# Side-chain swaps in an antibody against the Csl4 S1 domain

The target was the S1 motif domain of Csl4, a component of the RNA-degrading exosome complex of *Schizosaccharomyces pombe*. The site spanned several strands and their adjoining loops, and the binder was an antibody Fv.

Target sequence: GSIVLARVSRINARQATVNISVVDDVCTKDEFQGVIHVQDIRATEKNKVKVQNSFRPGDIVRALVISLGDGSSYFLTTAR

Starting design: VH: QITLKESGPTLVKPTQTLTLTCTFSGFSRNGLYGVFSWIRQPPGKALEWLASIYWRGGKLYNPSLKSRLTVTKDTSKNQVVLTMTNMDPVDTATYYCAREGHTYFAYWGQGTLVTVSS VL: DIQMTQSPSSLSTSVGDRVTITCRASQDVEDWLAWYQQKPGKAPKLLIYDATKLESGVASRFSGSGSGTDFTFTISSLQPEDVATYFCQQSDYETFTFGQGTKLEIK

The two are predicted to dock like this:
Amino acid sequence: GSIVLARVSRINARQATVNISVVDDVCTKDEFQGVIHVQDIRATEKNKVKVQNSFRPGDIVRALVISLGDGSSYFLTTAR
Amino acid sequence: QITLKESGPTLVKPTQTLTLTCTFSGFSRNGLYGVFSWIRQPPGKALEWLASIYWRGGKLYNPSLKSRLTVTKDTSKNQVVLTMTNMDPVDTATYYCAREGHTYFAYWGQGTLVTVSS
Amino acid sequence: DIQMTQSPSSLSTSVGDRVTITCRASQDVEDWLAWYQQKPGKAPKLLIYDATKLESGVASRFSGSGSGTDFTFTISSLQPEDVATYFCQQSDYETFTFGQGTKLEIK
């Protein structure tokens, strides 16, 4: 449920990979890896969303943590 | 321990519809927020991705098979279900369910061989 | 679709030898590439992700290199338990596509 700020590091057709550096307005000591799946970018028109039209490497994004994942990456959403 | 297990018929006749179920165990509630996929492998041949379902409801299908495939989930049973219509002998394969880790298929079920013959 | 072509299709060599397998993508896939090991009758096991990164719990004798269209998988010193089929997979495009595999045997 936390809100994070993250920098997009790389993208492909299915997801954006990001580095999280701010959690709930507090800078973290270490960056954490996050993933925004294409289906989690926009709440509507999900079938029309293209990752490359939504993010570029280097972009700063604000996202919601939806899962702590399997310990390797946090799952995030920008669909709000 | 996270495990995935495929279940369903092992013999199907041509033109019939195949339904396969993948049951997950060992997941925490947060571990269910992931991407689950169906992948098949004909004997002696390459793996072929069929479909993916995001736990939040989005679906992706292999375009060459899209008209024949449906993937659904049942969160109350920790299951993902694949339906494939109009089976043909060329569809004989081992069918796997898998879950992504690091954007790749890190967790696999043991697979189930489905034979399609008259 | 992106085609993944592996070379060689099979390989027989001795314990302790260096093994090299190549994978070529029909289009640029950057470093969105994985390598898997599959033993007879078993599900694939992820070894290498993002072209060069070793999955947790995988032996250090396994490595990957390359980017774009040309990729190499290496076993630095072949062990008896490494008998398997190895294949690559691209994850850059809307579909996942896999190489046809390289069957590795010990003389």

All structures and effects on binding described here came from computational prediction, not laboratory measurement. Numbering is sequential along each chain, and residues without a chain label belong to the target. Each design was built on, and compared with, the best so far, called the baseline.

## Heavy-chain p.Gly58Asn + p.Leu60Asp

In CDR-H2, heavy-chain Gly58 grazed Gln39, and heavy-chain Leu60 grazed Arg14. The prediction for this pair was that binding went down. The asparagine hydrogen-bonded to Gln39 and the aspartate formed a salt bridge with Arg14, but heavy-chain Asn30 lost its bond to Ser67. The new polar contacts may not have repaid the cost of shedding water.

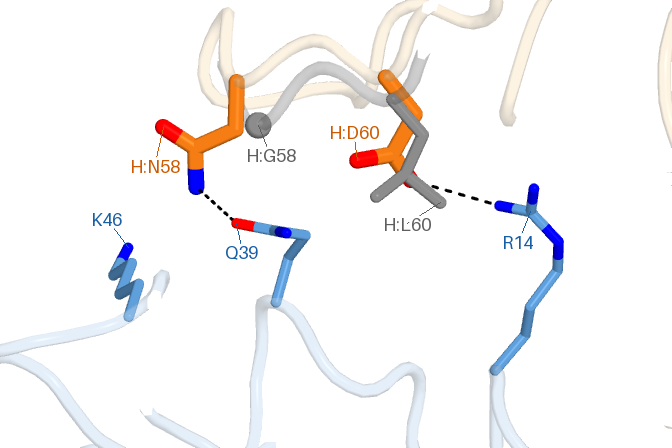
Heavy-chain p.Gly58Asn + p.Leu60Asp, with old side chains gray, new ones orange, and target Arg14, Gln39 and Lys46 blue. Throughout, dashed lines are the polar contacts of just the one model drawn; the text goes by what most predictions agree on, which may be fewer bonds.

## Heavy-chain p.Asn30Ser + p.His102Asn

Heavy-chain Asn30 made a backbone hydrogen bond to Ser67, while heavy-chain His102 brushed Ser72. With both swaps introduced, the modelled complex was tighter, and this became the baseline. The serine kept the bond and also settled against Ser67, while the asparagine lightly touched Gln15. A closer CDR-H1 fit may have helped, though neither swap was tested alone.

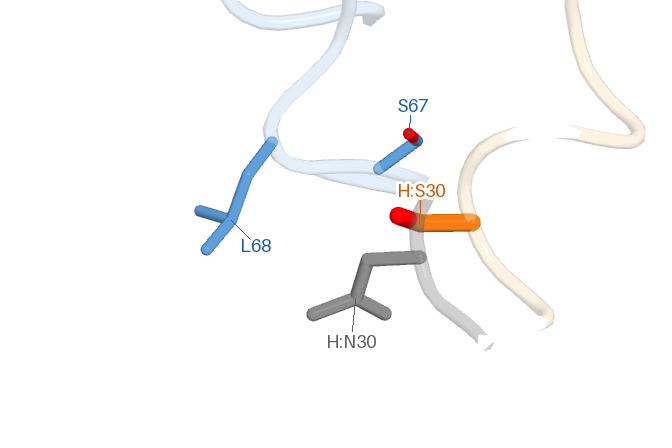
Heavy-chain p.Asn30Ser beside target Ser67 and Leu68.

## Heavy-chain p.Tyr54Ser + p.Trp55Phe + p.Asn102Gln

Heavy-chain Tyr54 lay against His37 and Gln39, heavy-chain Trp55 had no consistent contact, and heavy-chain Asn102 grazed Gln15. For binding, the combination was predicted to be detrimental. The glutamine bonded to Gln33 and Ser73, but the serine reached only Gln39, the phenylalanine stayed unengaged, and heavy-chain Thr103 lost its bond to Asn12. Losing the ring against His37 plausibly outweighed the gains.

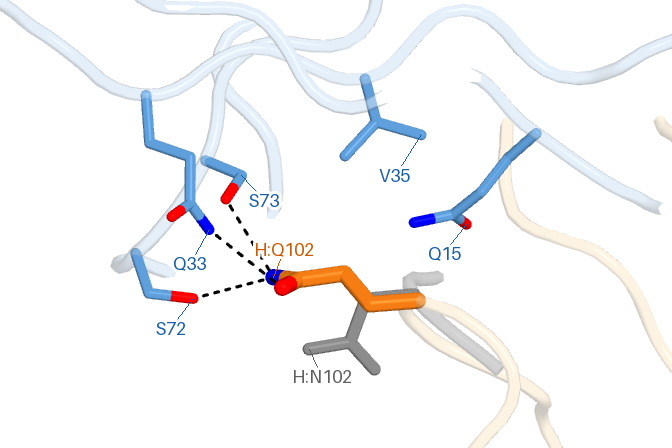
Heavy-chain p.Asn102Gln among target Gln15, Gln33, Val35 and Ser73.

## Heavy-chain p.Asn102Gln + light-chain p.Trp32Asp

Heavy-chain Asn102 skimmed Gln15, whereas light-chain Trp32 covered Arg10, Ile11 and Asn12 and hydrogen-bonded to the Ile11 backbone. Introducing these swaps greatly decreased predicted affinity, and the antibody could not be placed reliably. The same glutamine had allowed a defined complex in the previous design, so suspicion fell on replacing the broad indole with a small acid.

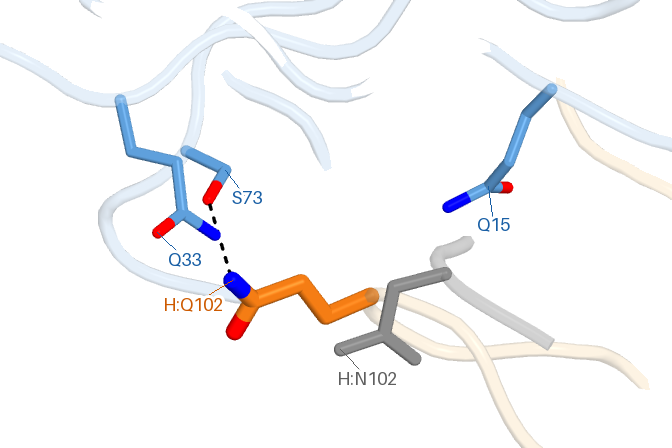
Heavy-chain p.Asn102Gln with target Gln15, Gln33 and Ser73.

## Heavy-chain p.Ser30Thr + p.Asn102Ser + light-chain p.Phe96Asp

Heavy-chain Ser30 bonded to Ser67, heavy-chain Asn102 brushed Gln15, and light-chain Phe96 rested against Arg14. This variant was expected to bind more weakly than the baseline. The threonine and serine made only glancing contacts. The aspartate paired with Arg14, but heavy-chain Trp49 and heavy-chain Thr103 lost their packing there, suggesting that charge could not replace enclosure.

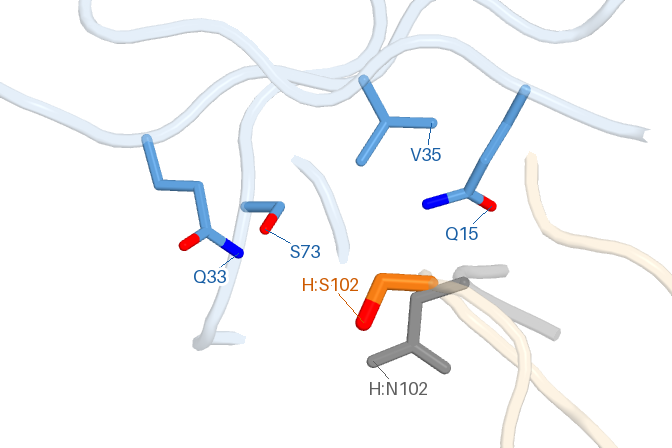
Heavy-chain p.Asn102Ser near target Gln15, Gln33, Val35 and Ser73.

## Light-chain p.Trp32Phe

Light-chain Trp32, in CDR-L1, lay across Arg10, Ile11 and Asn12 and bonded to the Ile11 backbone. The computed call for this swap was reduced binding. Phenylalanine covered the same residues but, lacking the indole NH, made no hydrogen bond. That bond, perhaps along with the larger ring, probably explained the preference for tryptophan.

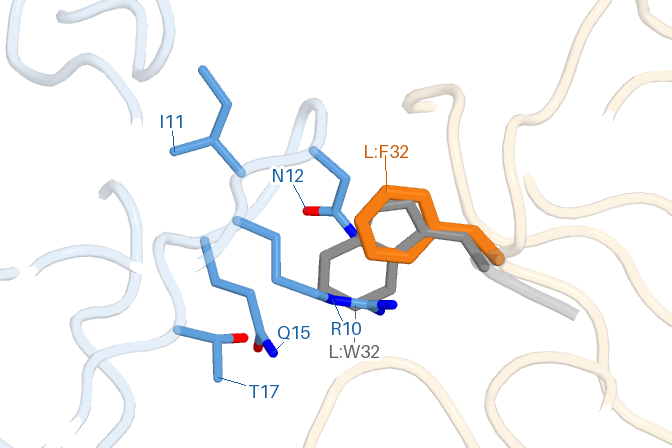
Light-chain p.Trp32Phe against target Arg10, Ile11 and Asn12.

## Heavy-chain p.Glu100Lys + light-chain p.Phe96Tyr

Heavy-chain Glu100 lightly touched Arg14 and Asp70, and light-chain Phe96 leaned on Arg14. Predicted binding for the pair was sharply down. No dependable binding geometry emerged. Lysine may have repelled Arg14, or the added hydroxyl may have crowded it, but the two effects could not be separated.

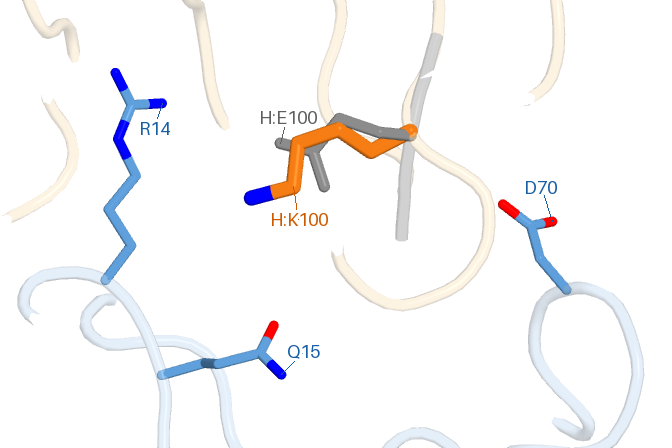
Heavy-chain p.Glu100Lys laid onto the earlier design's pose, with target Arg14, Gln15 and Asp70.

## Heavy-chain p.Leu60Tyr + light-chain p.Phe96Asp

In the baseline, heavy-chain Leu60 and light-chain Phe96 both pressed against Arg14. Once they were swapped, the modelled complex was much weaker. The tyrosine lay against His37 instead, and the aspartate formed a salt bridge with Arg14, which lost its contacts with heavy-chain Trp49 and heavy-chain Ser52. Stripping nonpolar neighbours from this arginine again seemed costly.

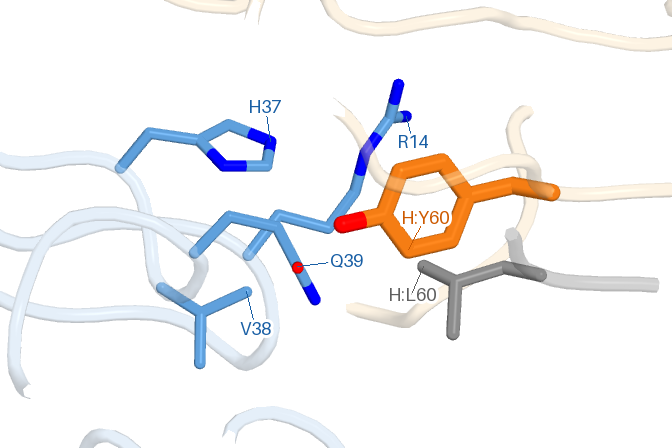
Heavy-chain p.Leu60Tyr with target Arg14, His37, Val38 and Gln39.

## Light-chain p.Asp92Gln

Light-chain Asp92, in CDR-L3, shared a backbone-to-backbone hydrogen bond with Ala13. As far as predicted binding went, the swap was beneficial, and it joined the baseline. Glutamine kept the same bond, so the contacts did not explain the gain. Removing a charge from the interface may have lowered the cost of shedding water.

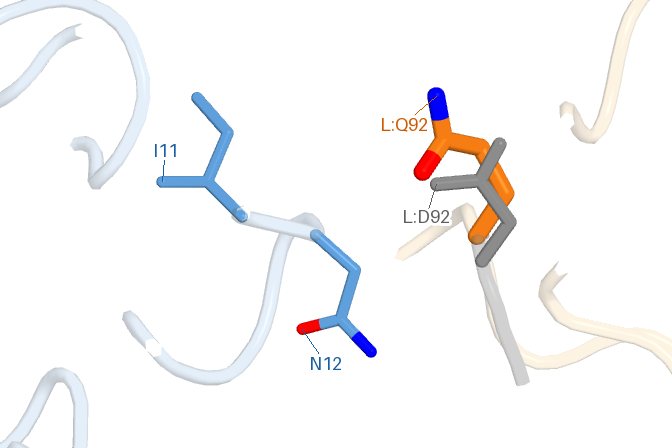
Light-chain p.Asp92Gln beside target Ile11 and Asn12.

## Heavy-chain p.Tyr54His + light-chain p.Asp31Trp + p.Gln92Leu

Heavy-chain Tyr54 covered His37, Val38 and Gln39, light-chain Asp31 formed a salt bridge with Arg10, and light-chain Gln92 bonded to Ala13. Introducing these swaps decreased computed affinity. The histidine gained a bond to Asp40 and the leucine kept the backbone bond, but the tryptophan found no lasting partner. The lost Arg10 salt bridge was a plausible contributor.

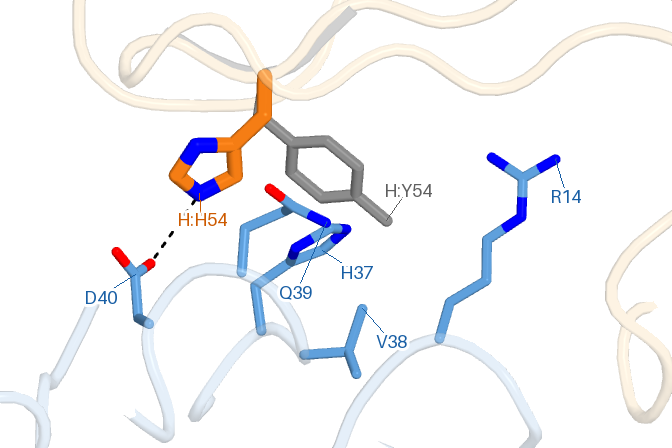
Heavy-chain p.Tyr54His near target His37, Val38, Gln39 and Asp40.

## Heavy-chain p.Tyr33Leu + p.Arg56Lys + light-chain p.Tyr93Leu

Heavy-chain Tyr33 rested on Ile66, Ser67 and Phe75, heavy-chain Arg56 paired with Asp40 close to Lys46, and light-chain Tyr93 grazed Ala13. Predicted binding held steady, and the baseline stayed. The heavy-chain leucine retained Ser67 and Phe75, the light-chain leucine still grazed Ala13, and the lysine made no salt bridge. Reduced repulsion from Lys46 may have offset that loss.

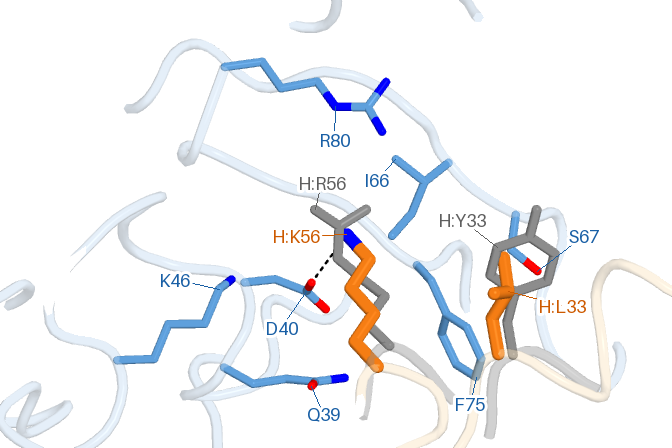
Heavy-chain p.Tyr33Leu + p.Arg56Lys with target Asp40, Lys46, Ile66, Ser67 and Phe75.

## Heavy-chain p.Tyr54Ala + p.Asn102Tyr

Heavy-chain Tyr54 spanned His37 to Gln39, and heavy-chain Asn102 now hydrogen-bonded to Gln15. Expected binding for this variant was weaker than the baseline's. The new tyrosine met Val35 and bonded to Ser72 and Ser73, while the alanine lost touch with the target. Again, extra CDR-H3 contacts apparently failed to compensate for the missing CDR-H2 ring.

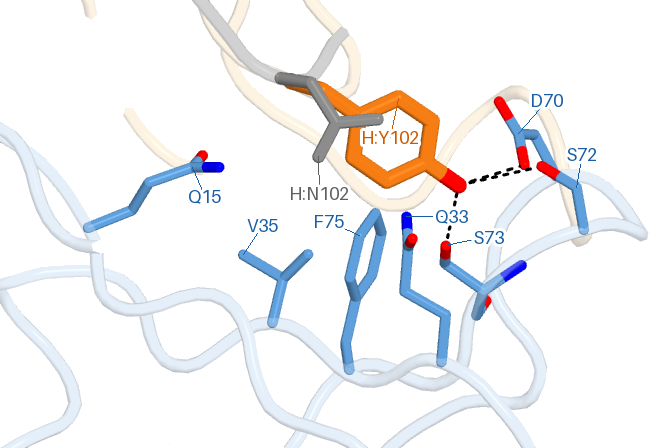
Heavy-chain p.Asn102Tyr among target Gln15, Val35, Ser72 and Ser73.

## Heavy-chain p.Tyr33Ser

Heavy-chain Tyr33, in CDR-H1, contacted Ile66, Ser67 and Phe75. The prediction here was flat binding, and the swap was not kept. Serine touched only Phe75, which suggested that the ring contributed less than its contacts implied.

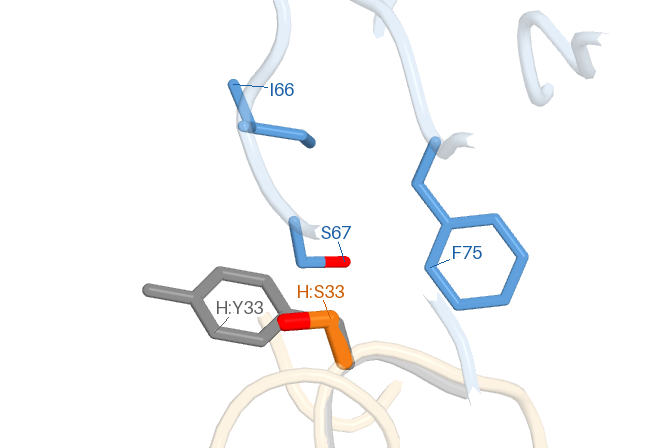
Heavy-chain p.Tyr33Ser beside target Ile66, Ser67 and Phe75.

## Heavy-chain p.Gly31Thr

Heavy-chain Gly31 skimmed Gly69 and Asp70. With threonine introduced, the modelled complex was about as tight, and the baseline stood. The contacts remained marginal, so this position probably had spare room but little to grip.

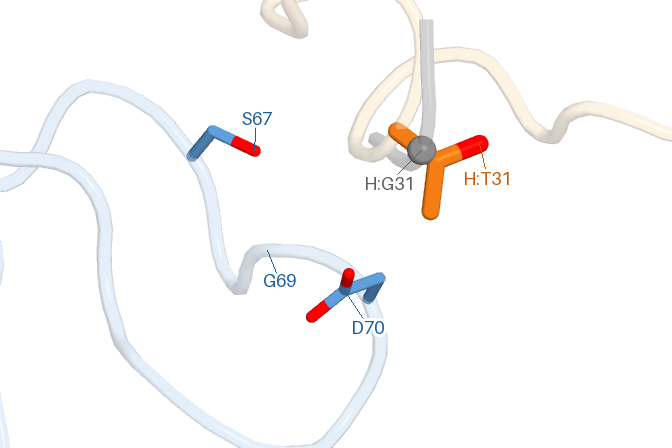
Heavy-chain p.Gly31Thr near target Ser67, Gly69 and Asp70.

## Heavy-chain p.Val35Gln + p.Tyr54Thr + light-chain p.Asp50Ile

Heavy-chain Val35 touched His37, heavy-chain Tyr54 spanned His37 to Gln39, and light-chain Asp50 formed a salt bridge with Arg10. For predicted binding, the combination was strongly detrimental. The glutamine bonded to His37, but the threonine retained only His37 and the isoleucine scarcely reached Arg10. Losing aromatic packing and a salt bridge together likely weakened the hold of both chains.

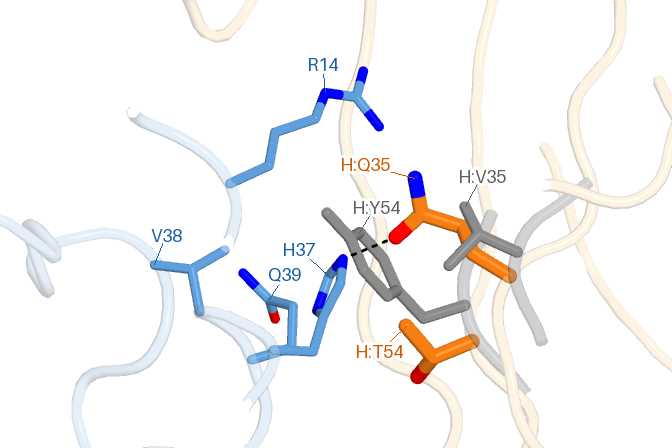
Heavy-chain p.Val35Gln + p.Tyr54Thr with target His37, Val38 and Gln39.

## Light-chain p.Tyr93Trp

Light-chain Tyr93 made only slight contact with Ala13. Introducing tryptophan left computed affinity essentially unchanged, and it was not carried forward. The larger ring still only brushed Ala13, although heavy-chain Ser30 gained contact with Leu68. As the earlier leucine had hinted, this side chain seemed peripheral.

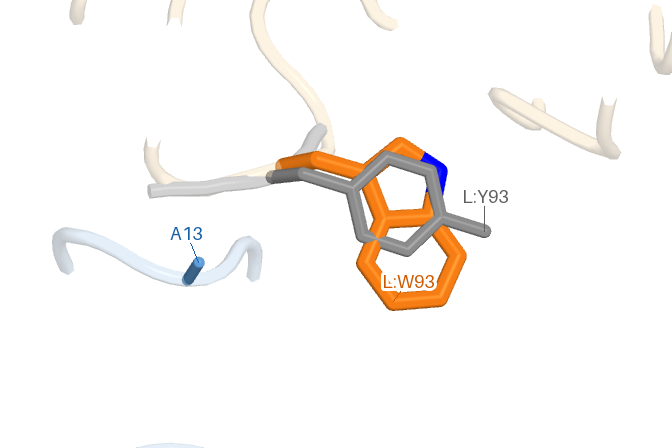
Light-chain p.Tyr93Trp beside target Ala13.

## Light-chain p.Asp31Ile + p.Ser91Met

Light-chain Asp31 paired with Arg10, and light-chain Ser91 bonded to Asn12 through its backbone. Predicted binding deteriorated relative to the baseline. The methionine preserved that bond, but the isoleucine offered Arg10 only nonpolar contact. Heavy-chain Glu100 also lost a salt bridge to Arg14, and heavy-chain Thr103 its bond to Asn12. Poorer charge pairing was a likely cause.

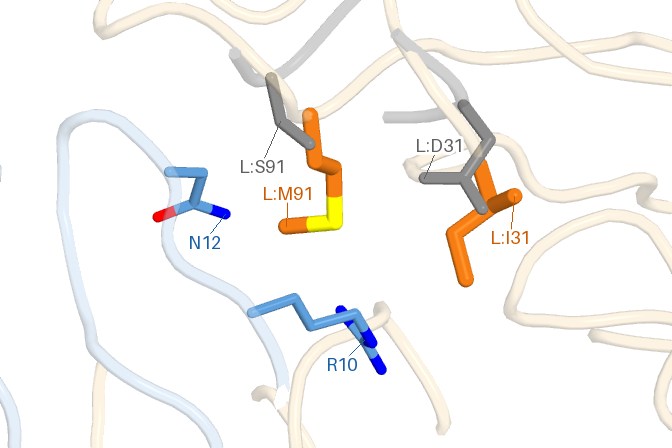
Light-chain p.Asp31Ile + p.Ser91Met with target Arg10 and Asn12.

## Heavy-chain p.Gly34Ile + p.Leu60Trp + p.Gly101Arg

Heavy-chain Gly34 grazed Phe75, heavy-chain Leu60 leaned on Arg14, and heavy-chain Gly101 had no regular partner. This variant was expected to bind more strongly than the baseline, and replaced it. The tryptophan spanned Arg14, His37, Val38 and Gln39, and heavy-chain Tyr54 gained a bond to Asp40, although heavy-chain Trp49 and heavy-chain Ser52 released Arg14. The indole plausibly helped by bridging two target segments. The isoleucine and arginine made no persistent target contact but might have shaped their loops.

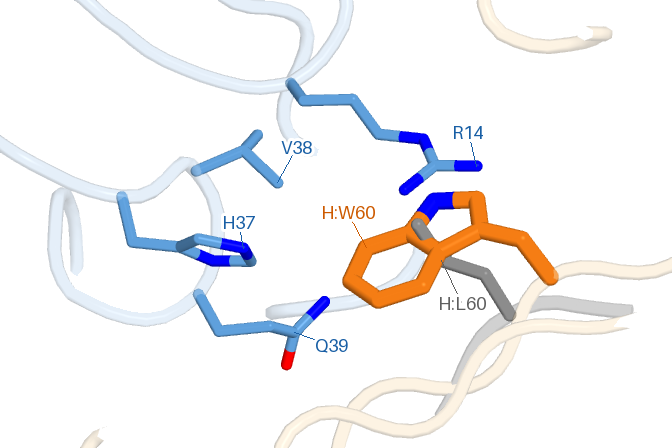
Heavy-chain p.Leu60Trp against target Arg14, His37, Val38 and Gln39.

## The best design

The best design carried heavy-chain p.Asn30Ser + p.Gly34Ile + p.Leu60Trp + p.Gly101Arg + p.His102Asn and light-chain p.Asp92Gln. It was predicted to bind far better than the start, with a confidently modelled interface.

Final sequence: VH: QITLKESGPTLVKPTQTLTLTCTFSGFSRSGLYIVFSWIRQPPGKALEWLASIYWRGGKWYNPSLKSRLTVTKDTSKNQVVLTMTNMDPVDTATYYCARERNTYFAYWGQGTLVTVSS VL: DIQMTQSPSSLSTSVGDRVTITCRASQDVEDWLAWYQQKPGKAPKLLIYDATKLESGVASRFSGSGSGTDFTFTISSLQPEDVATYFCQQSQYETFTFGQGTKLEIK

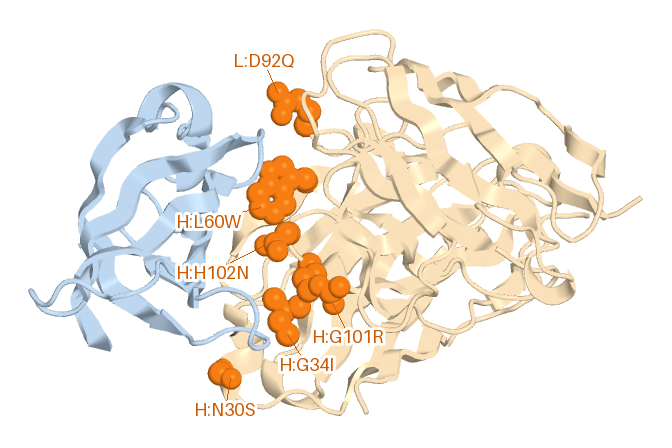
The whole final complex, with the target pale blue, the binder pale orange, and side chains that differ from the start as orange spheres.

## What this target wants from a binder

The predictions favored distinct settings for two target arginines. Arg10 suited acidic partners, light-chain Asp31 and light-chain Asp50, beside light-chain Trp32, whose indole both covered the surface and bonded to the Ile11 backbone. Arg14 suited aromatic enclosure by light-chain Phe96 and heavy-chain Trp60, with heavy-chain Glu100 supplying the countercharge.

Along His37 to Asp40, the favored designs kept the ring of heavy-chain Tyr54. Heavy-chain Arg99 paired with Asp70, while the small polar heavy-chain Asn102 and heavy-chain Thr103 bonded to Gln15 and Asn12. CDR-L3 held Asn12 to Arg14 largely through its backbone, with neutral glutamine preferred over aspartate at light-chain position 92. Heavy-chain positions 31, 33 and 56 and light-chain position 93 tolerated the swaps tried.

The predictions disfavored designs that shrank the central aromatics, removed the acids facing Arg10, or put lysine in place of the glutamate near Arg14, although most of that evidence came from combined swaps. New hydrogen bonds and salt bridges repeatedly failed to compensate when central packing was lost.